Interviewer: The target is the catalytic domain-containing protein of a bacterial L,D-transpeptidase, possibly just one domain of it: MPARAQAVAAEVGDSGAEVARVRVEKAARRVILLDAEGRPLRVFTDIQLGPAPTGPKHFEGDGRTPEGHYTIDHGNPASAYHLSLHISYPDAADRAYAAAAGRAPGGQIFLHGQPNGFGPLRAPGDWTEGCIALKNSEIEEIWQRVGDGTPIDIVP

The starting design is a 74-residue minibinder: SEEELKAFYAFVKELLKNTKAEIKELKKQYKASGGTGALGALLKNKIDNAESLKKVSKIMMRQLTKMIAAARAQ

Computed backbone of the complex, before any changes:
Amino acid sequence: MPARAQAVAAEVGDSGAEVARVRVEKAARRVILLDAEGRPLRVFTDIQLGPAPTGPKHFEGDGRTPEGHYTIDHGNPASAYHLSLHISYPDAADRAYAAAAGRAPGGQIFLHGQPNGFGPLRAPGDWTEGCIALKNSEIEEIWQRVGDGTPIDIVP
Amino acid sequence: SEEELKAFYAFVKELLKNTKAEIKELKKQYKASGGTGALGALLKNKIDNAESLKKVSKIMMRQLTKMIAAARAQ
Repeated sequence: MPARAQAVAAEVGDSGAEVARVRVEKAARRVILLDAEGRPLRVFTDIQLGPAPTGPKHFEGDGRTPEGHYTIDHGNPASAYHLSLHISYPDAADRAYAAAAGRAPGGQIFLHGQPNGFGPLRAPGDWTEGCIALKNSEIEEIWQRVGDGTPIDIVP
Repeated sequence: SEEELKAFYAFVKELLKNTKAEIKELKKQYKASGGTGALGALLKNKIDNAESLKKVSKIMMRQLTKMIAAARAQ
């Protein structure tokens, strides 16, 4: 059942506070849900990145996670990774940077769960191509609370 | 443990094999659909997800190889 519409329609009395912004802290390995005042509502730890976890993504295939100010712009409930939320990398600056080097910026950067078929297993280490992986229960919570258009800031 | 890492490697290797086969079948269906309309969009999304999983599986295998080597050294 897609919970995103229900999160937008917020349940009376038991609804969590509205999430206004998401922050990803790459070095600290955290995803933080923030209210309109910037206060943390929920913190997810031990997130997983790609094989090049330090430094911003510049090019297709570099295994890096973007750094910058983006938008969570749509979800995929039929993901190979349980649930996926798309992050709006590349932006105009990202495209310009890659073009100056004669290269493609890449894309298809998501918050997502673990690979389907893993059951309760979690892949060890950093295994994404630059996406941000969480436990399946964690992406389920984010899916329910974070609507399309929510800003996401990804920092070192 | 080394044994657990090897088992996980074998699991990921089989996943990669199945994903490659799935991509081949999905691309055949996409071509047959003409790549348009609601069916074309659905198939495109499935292809994109499978291509992502293929790339991730290769990354996992490389990381697991390193972790297995490290476990053998100790």

How does it sit on the target?

Designer: Two helices lie against the target's loops. On helix 1, F8 and F11 meet target F118. Helix 2 runs from target A78 and Y81, past W127 and E129, to P124. All structures and binding effects here are inferred by computation, not observed.

Interviewer: The first step is N49H. Binder N49, on helix 2, hydrogen-bonds to the backbone of target A78. Would you expect the edit to destabilise the complex?

Designer: Yes, the complex is predicted to be destabilised. The variant has no reliable pose, but a bulkier ring may be unable to reproduce that bond. The start remains the reference, meaning the best design so far, on which each step builds.

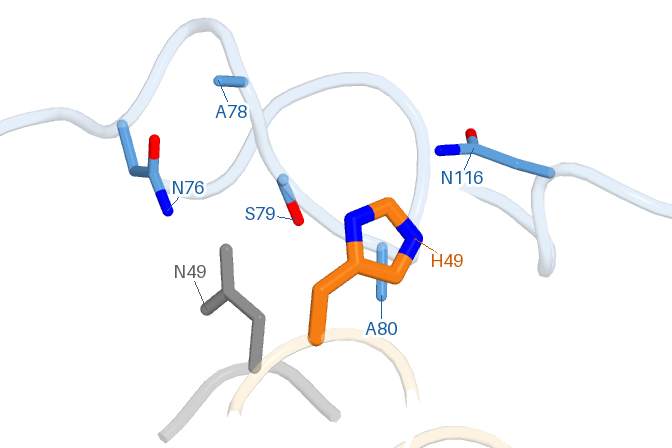
N49H near target A78, S79 and A80, with the old side chain gray, the new one orange and target residues blue. Only one of the repeated predictions is pictured each time, with dashes for its possible hydrogen bonds; the text follows the consensus of the predictions, so the two can differ.

Interviewer: N45, on helix 2, has no lasting target contact. Does N45Y leave binding increased, decreased or unchanged?

Designer: Decreased, in the prediction. The binder's placement becomes uncertain, and the contacts don't explain why.

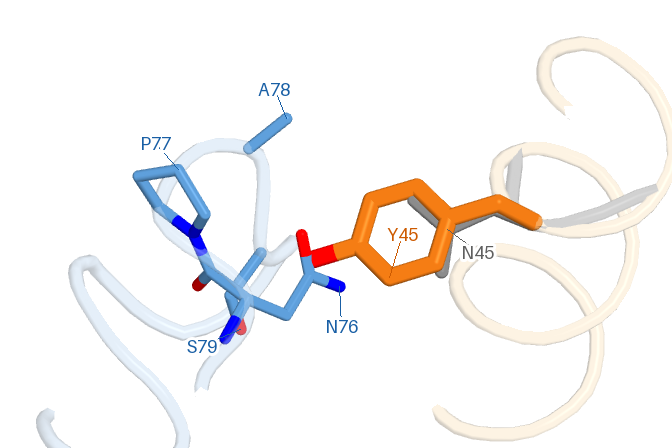
N45Y, overlaid on the reference pose, near target N76, P77 and A78.

Interviewer: F8 rests against target F118, R122, A123 and P124, and helix 2's I59 against target P51, W127 and E129. With F8D and I59M together, is binding tightened or loosened?

Designer: Loosened, by the look of the prediction, with no dependable pose. A charge in a largely nonpolar patch is plausibly costly, but either edit could be responsible.

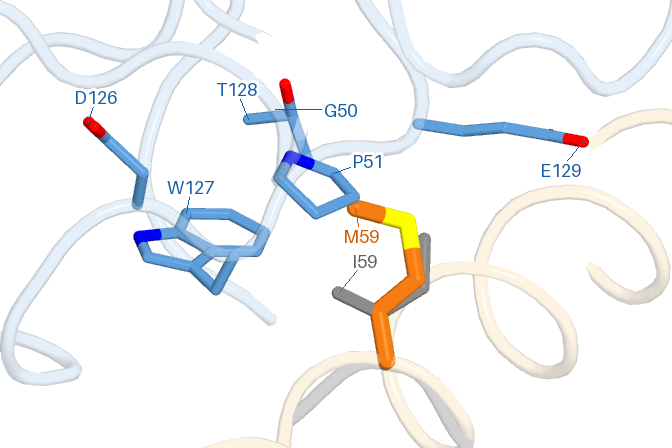
I59M, overlaid on the reference pose, near target P51, W127 and E129.

Interviewer: S52, on helix 2, hydrogen-bonds to target Y81 through both backbone and side chain. Does S52P reduce affinity?

Designer: Yes, it reduces the predicted affinity, and no clear binding arrangement emerges. Proline lacks both the hydroxyl and the backbone NH, and probably distorts the helix.

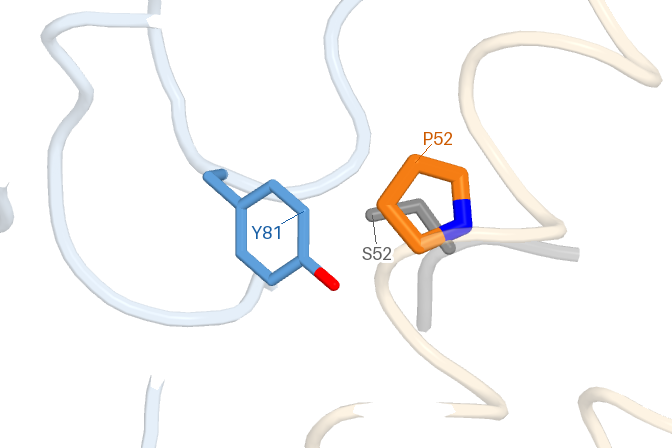
S52P, overlaid on the reference pose, beside target Y81.

Interviewer: F8N replaces the ring lying against target F118 and P124, while N45L changes a position without a steady partner. Could the pair cost the binder some grip?

Designer: Yes, the modelled grip loosens, and the pose is unresolved. A small amide probably cannot replace the ring's packing, though the two effects can't be separated.

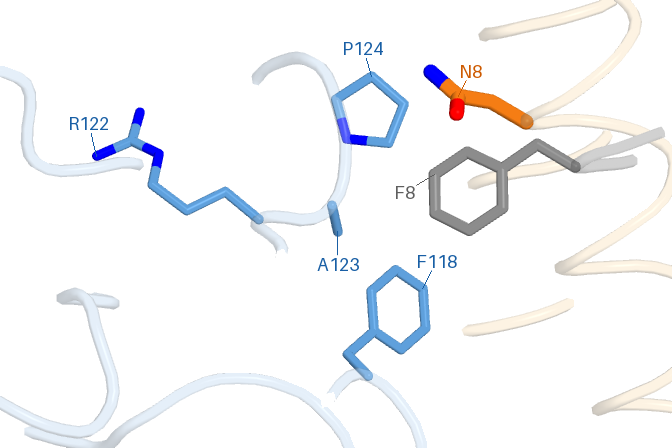
F8N near target F118, R122, A123 and P124.

Interviewer: F8V changes that same ring, alongside M60G on helix 2, where methionine nestles among target P115, F118, A123 and W127. How would you describe their impact on binding?

Designer: Strongly negative, the prediction says, with no trustworthy pose. Shrinking both residues likely hollows out the hydrophobic centre of the interface, and glycine may also weaken the helix.

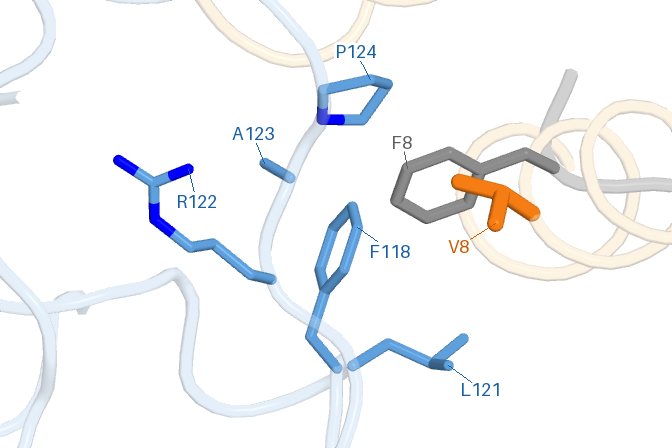
F8V near target F118, L121, A123 and P124.

Interviewer: K55, on helix 2, lies against target E129 and forms a salt bridge with it. Would you expect K55R to destabilise the complex?

Designer: No, the modelled complex is likely stabilised, and K55R enters the reference. Arginine keeps both interactions, while binder S52 now also packs against target Y81. The broad guanidinium group may engage the carboxylate more favourably.

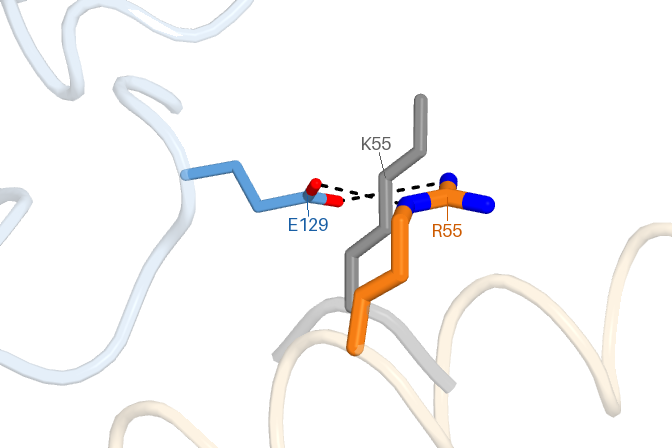
K55R beside target E129.

Interviewer: F8I comes alone, replacing the ring that spans target F118 and R122 through P124. Would you classify binding as increased, decreased or unchanged?

Designer: Decreased, as computed. Isoleucine reaches only target P124. Binder S52 also loses its packing against target Y81, and binder I59 against target E129. Hydrophobicity alone seems insufficient without the ring's breadth.

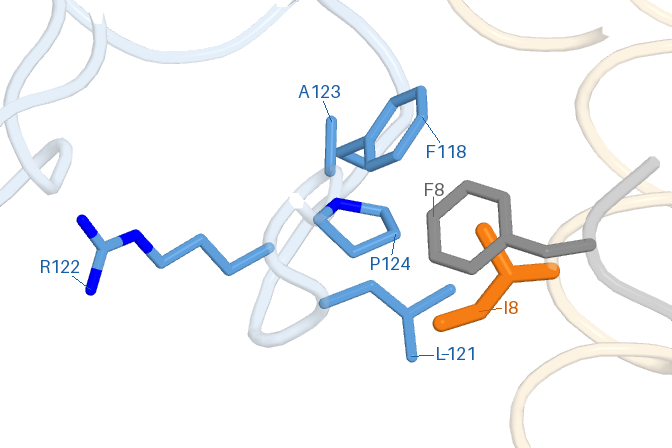
F8I near target F118, R122, A123 and P124.

Interviewer: On helix 2, L53 now just grazes target Y81 and P115, and Q63 hydrogen-bonds to the backbone of target D126. With L53H and Q63N, is binding tightened or loosened?

Designer: Loosened, going by the prediction. N63 bonds to the backbones of target P124 and D126, H53 brushes target Y81, and S52 gains a hydrogen bond to target E129. But binder N49 loses target A78 and A80, and F8 loses target R122. Those losses may outweigh the added bonds, with neither edit singled out.

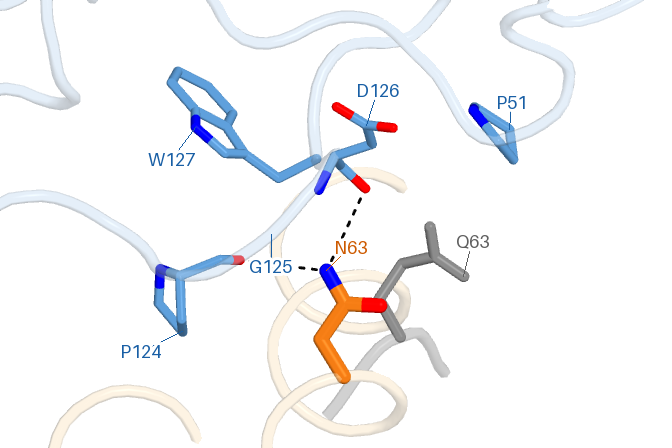
Q63N near target P124, G125 and D126.

Interviewer: N45 skims target A78, and V56, also on helix 2, sits against target Y81 and W127. Do N45Q and V56T together reduce affinity?

Designer: No, they raise the predicted affinity, and both join the reference. T56 hydrogen-bonds to target Y81 while staying against W127, and Q45 only brushes target N76 and A78. Threonine adds a hydroxyl within valine's shape, a plausible explanation, although this step doesn't isolate it.

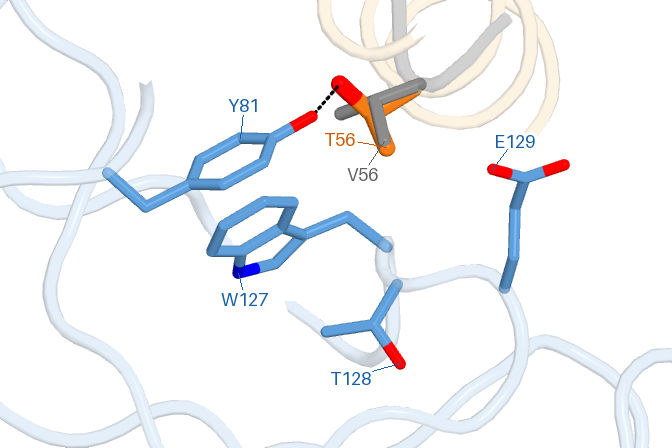
V56T near target Y81, W127 and T128.

Interviewer: R55 pairs with target E129, and M67, late in helix 2, leans on target P124. Could R55N with M67V cost some grip?

Designer: Yes, the computed grip loosens greatly. N55 still touches target E129 but forms no salt bridge, and V67 has no steady partner. Losing both charge and reach probably hurts, even though binder F8 picks up target L121.

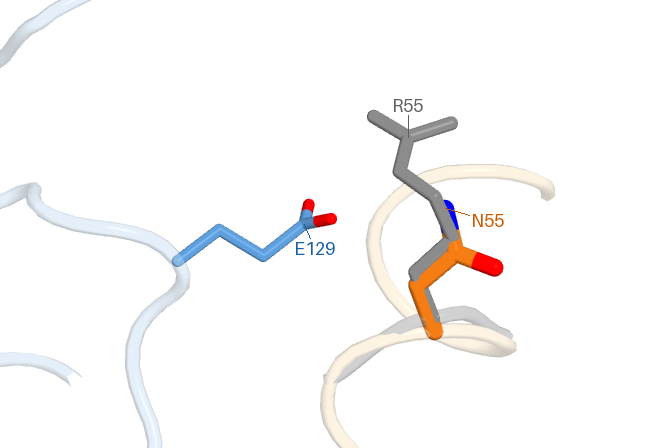
R55N beside target E129.

Interviewer: How would you describe the impact of R55G alone, at that same partner of target E129?

Designer: Negative for predicted binding, most likely. Glycine hardly reaches target E129, which again suggests that a long, positive side chain matters here.

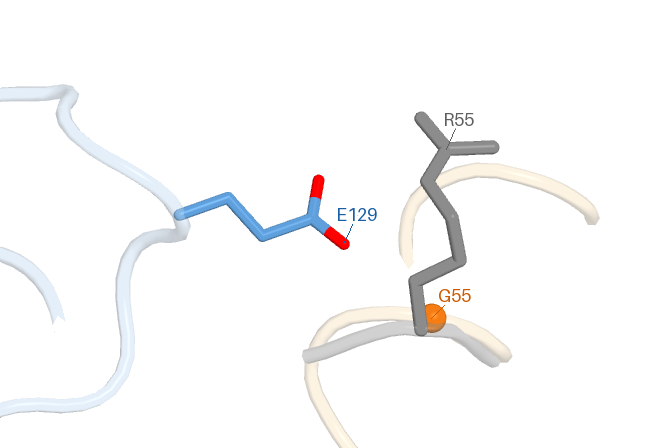
R55G beside target E129.

Interviewer: Binder I59 sits against target P51, W127 and E129. Would you expect I59M by itself to destabilise the complex?

Designer: Yes, it is predicted to be greatly destabilised. Methionine keeps target P51 and W127 but loses E129, and binder L64 and M67 both come away from target P124. The longer, unbranched chain may change how helix 2 seats.

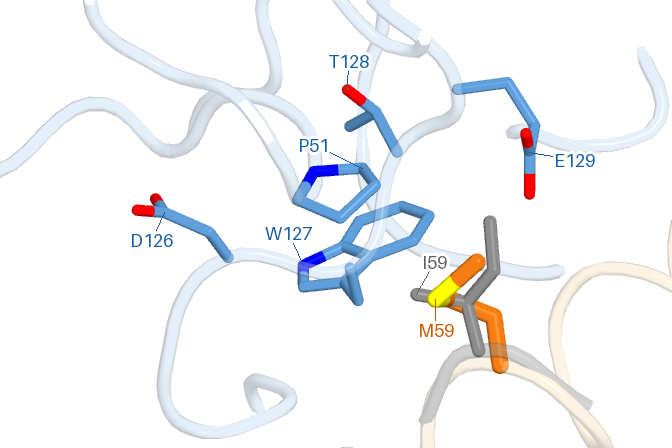
I59M near target P51, W127 and E129.

Interviewer: I59N replaces the same isoleucine, with the same partners. Is binding increased, decreased or unchanged?

Designer: Sharply decreased, as modelled. Asparagine only grazes target W127, T128 and E129. Binder Q63 loses its bond to target D126, and F8 trades target R122 for L121. Together with methionine's result, this suggests the site needs both isoleucine's shape and its nonpolar surface.

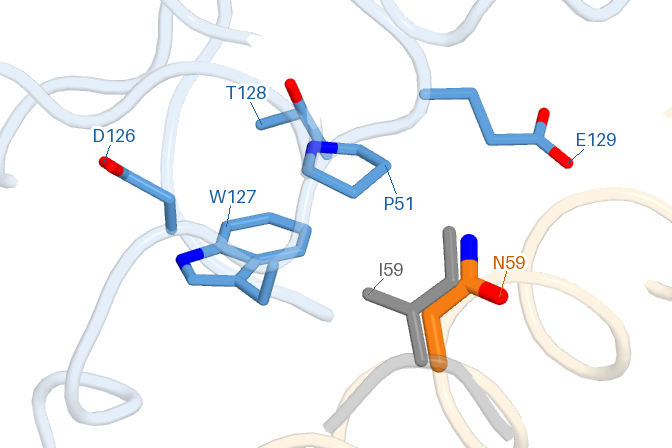
I59N near target P51, D126, W127 and E129.

Interviewer: N49 bonds to target A78 and rests on A80, while binder L53 meets target P115. With N49S and L53S, is binding tightened or loosened?

Designer: Much loosened, by the look of the model. S49 just skims target S79 and A80, and S53 skims target A80 and Y81. Binder S52 loses its packing against target Y81, though F8 gains target L121. The serines appear too short, but their shares of the loss are unknown.

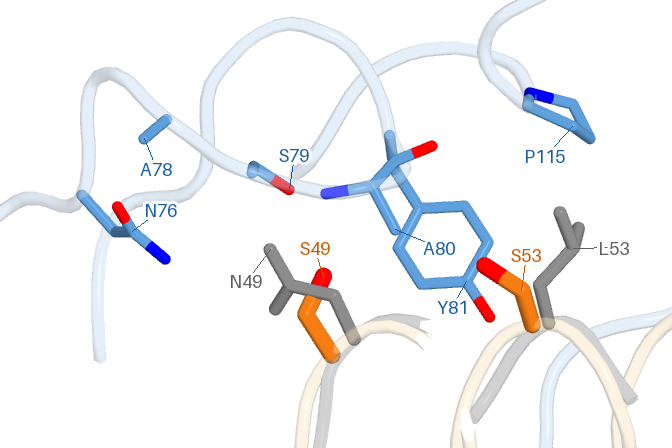
N49S and L53S near target A78, A80, Y81 and P115.

Interviewer: L15, on helix 1, touches target F118. Does L15F reduce affinity?

Designer: No, it raises the predicted affinity greatly, and the variant becomes the reference. F15 covers target G117 as well as F118. Binder F8 gains target L121, and L53 gains target A80 and Y81. A flat ring can lie close to glycine's exposed backbone, which may help both helices settle.

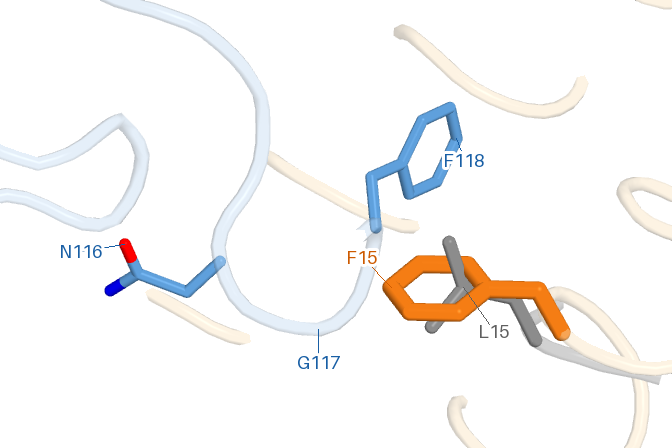
L15F near target N116, G117 and F118.

Interviewer: Which design comes out best overall?

Designer: The one carrying L15F, N45Q, K55R and V56T. It is predicted to bind far better than the start, with a confidently modelled interface: SEEELKAFYAFVKEFLKNTKAEIKELKKQYKASGGTGALGALLKQKIDNAESLKRTSKIMMRQLTKMIAAARAQ

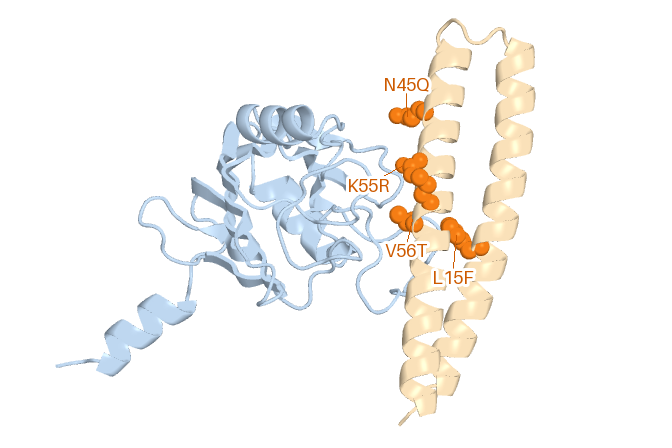
The whole final complex, with the target pale blue, the binder pale orange and side chains that differ from the start as orange spheres.

Interviewer: What does this target want from a binder?

Designer: The predictions favour an aromatic face on helix 1, with F8, F11 and F15 gathered around target F118. On helix 2, they favour branched, nonpolar I59 against target P51 and W127, and bulky M60 among target P115, F118, A123 and W127. Binder L53 covers target A80, Y81 and P115, while L64 and M67 cover target P124.

Around that core, they favour arginine at binder position 55 for target E129, small hydroxyl side chains at 52 and 56 for target Y81, and amides at 49 and 63 for the target's backbone at A78 and D126. Support for binder positions 53, 56, 60, 63 and 67 comes from paired edits, and for 11 and 64 from contacts alone.

They disfavour smaller side chains at binder position 8, tyrosine at 45, histidine at 49, proline at 52 and loss of the charge at 55. At 59, they weigh heavily against both a polar side chain and a longer nonpolar one.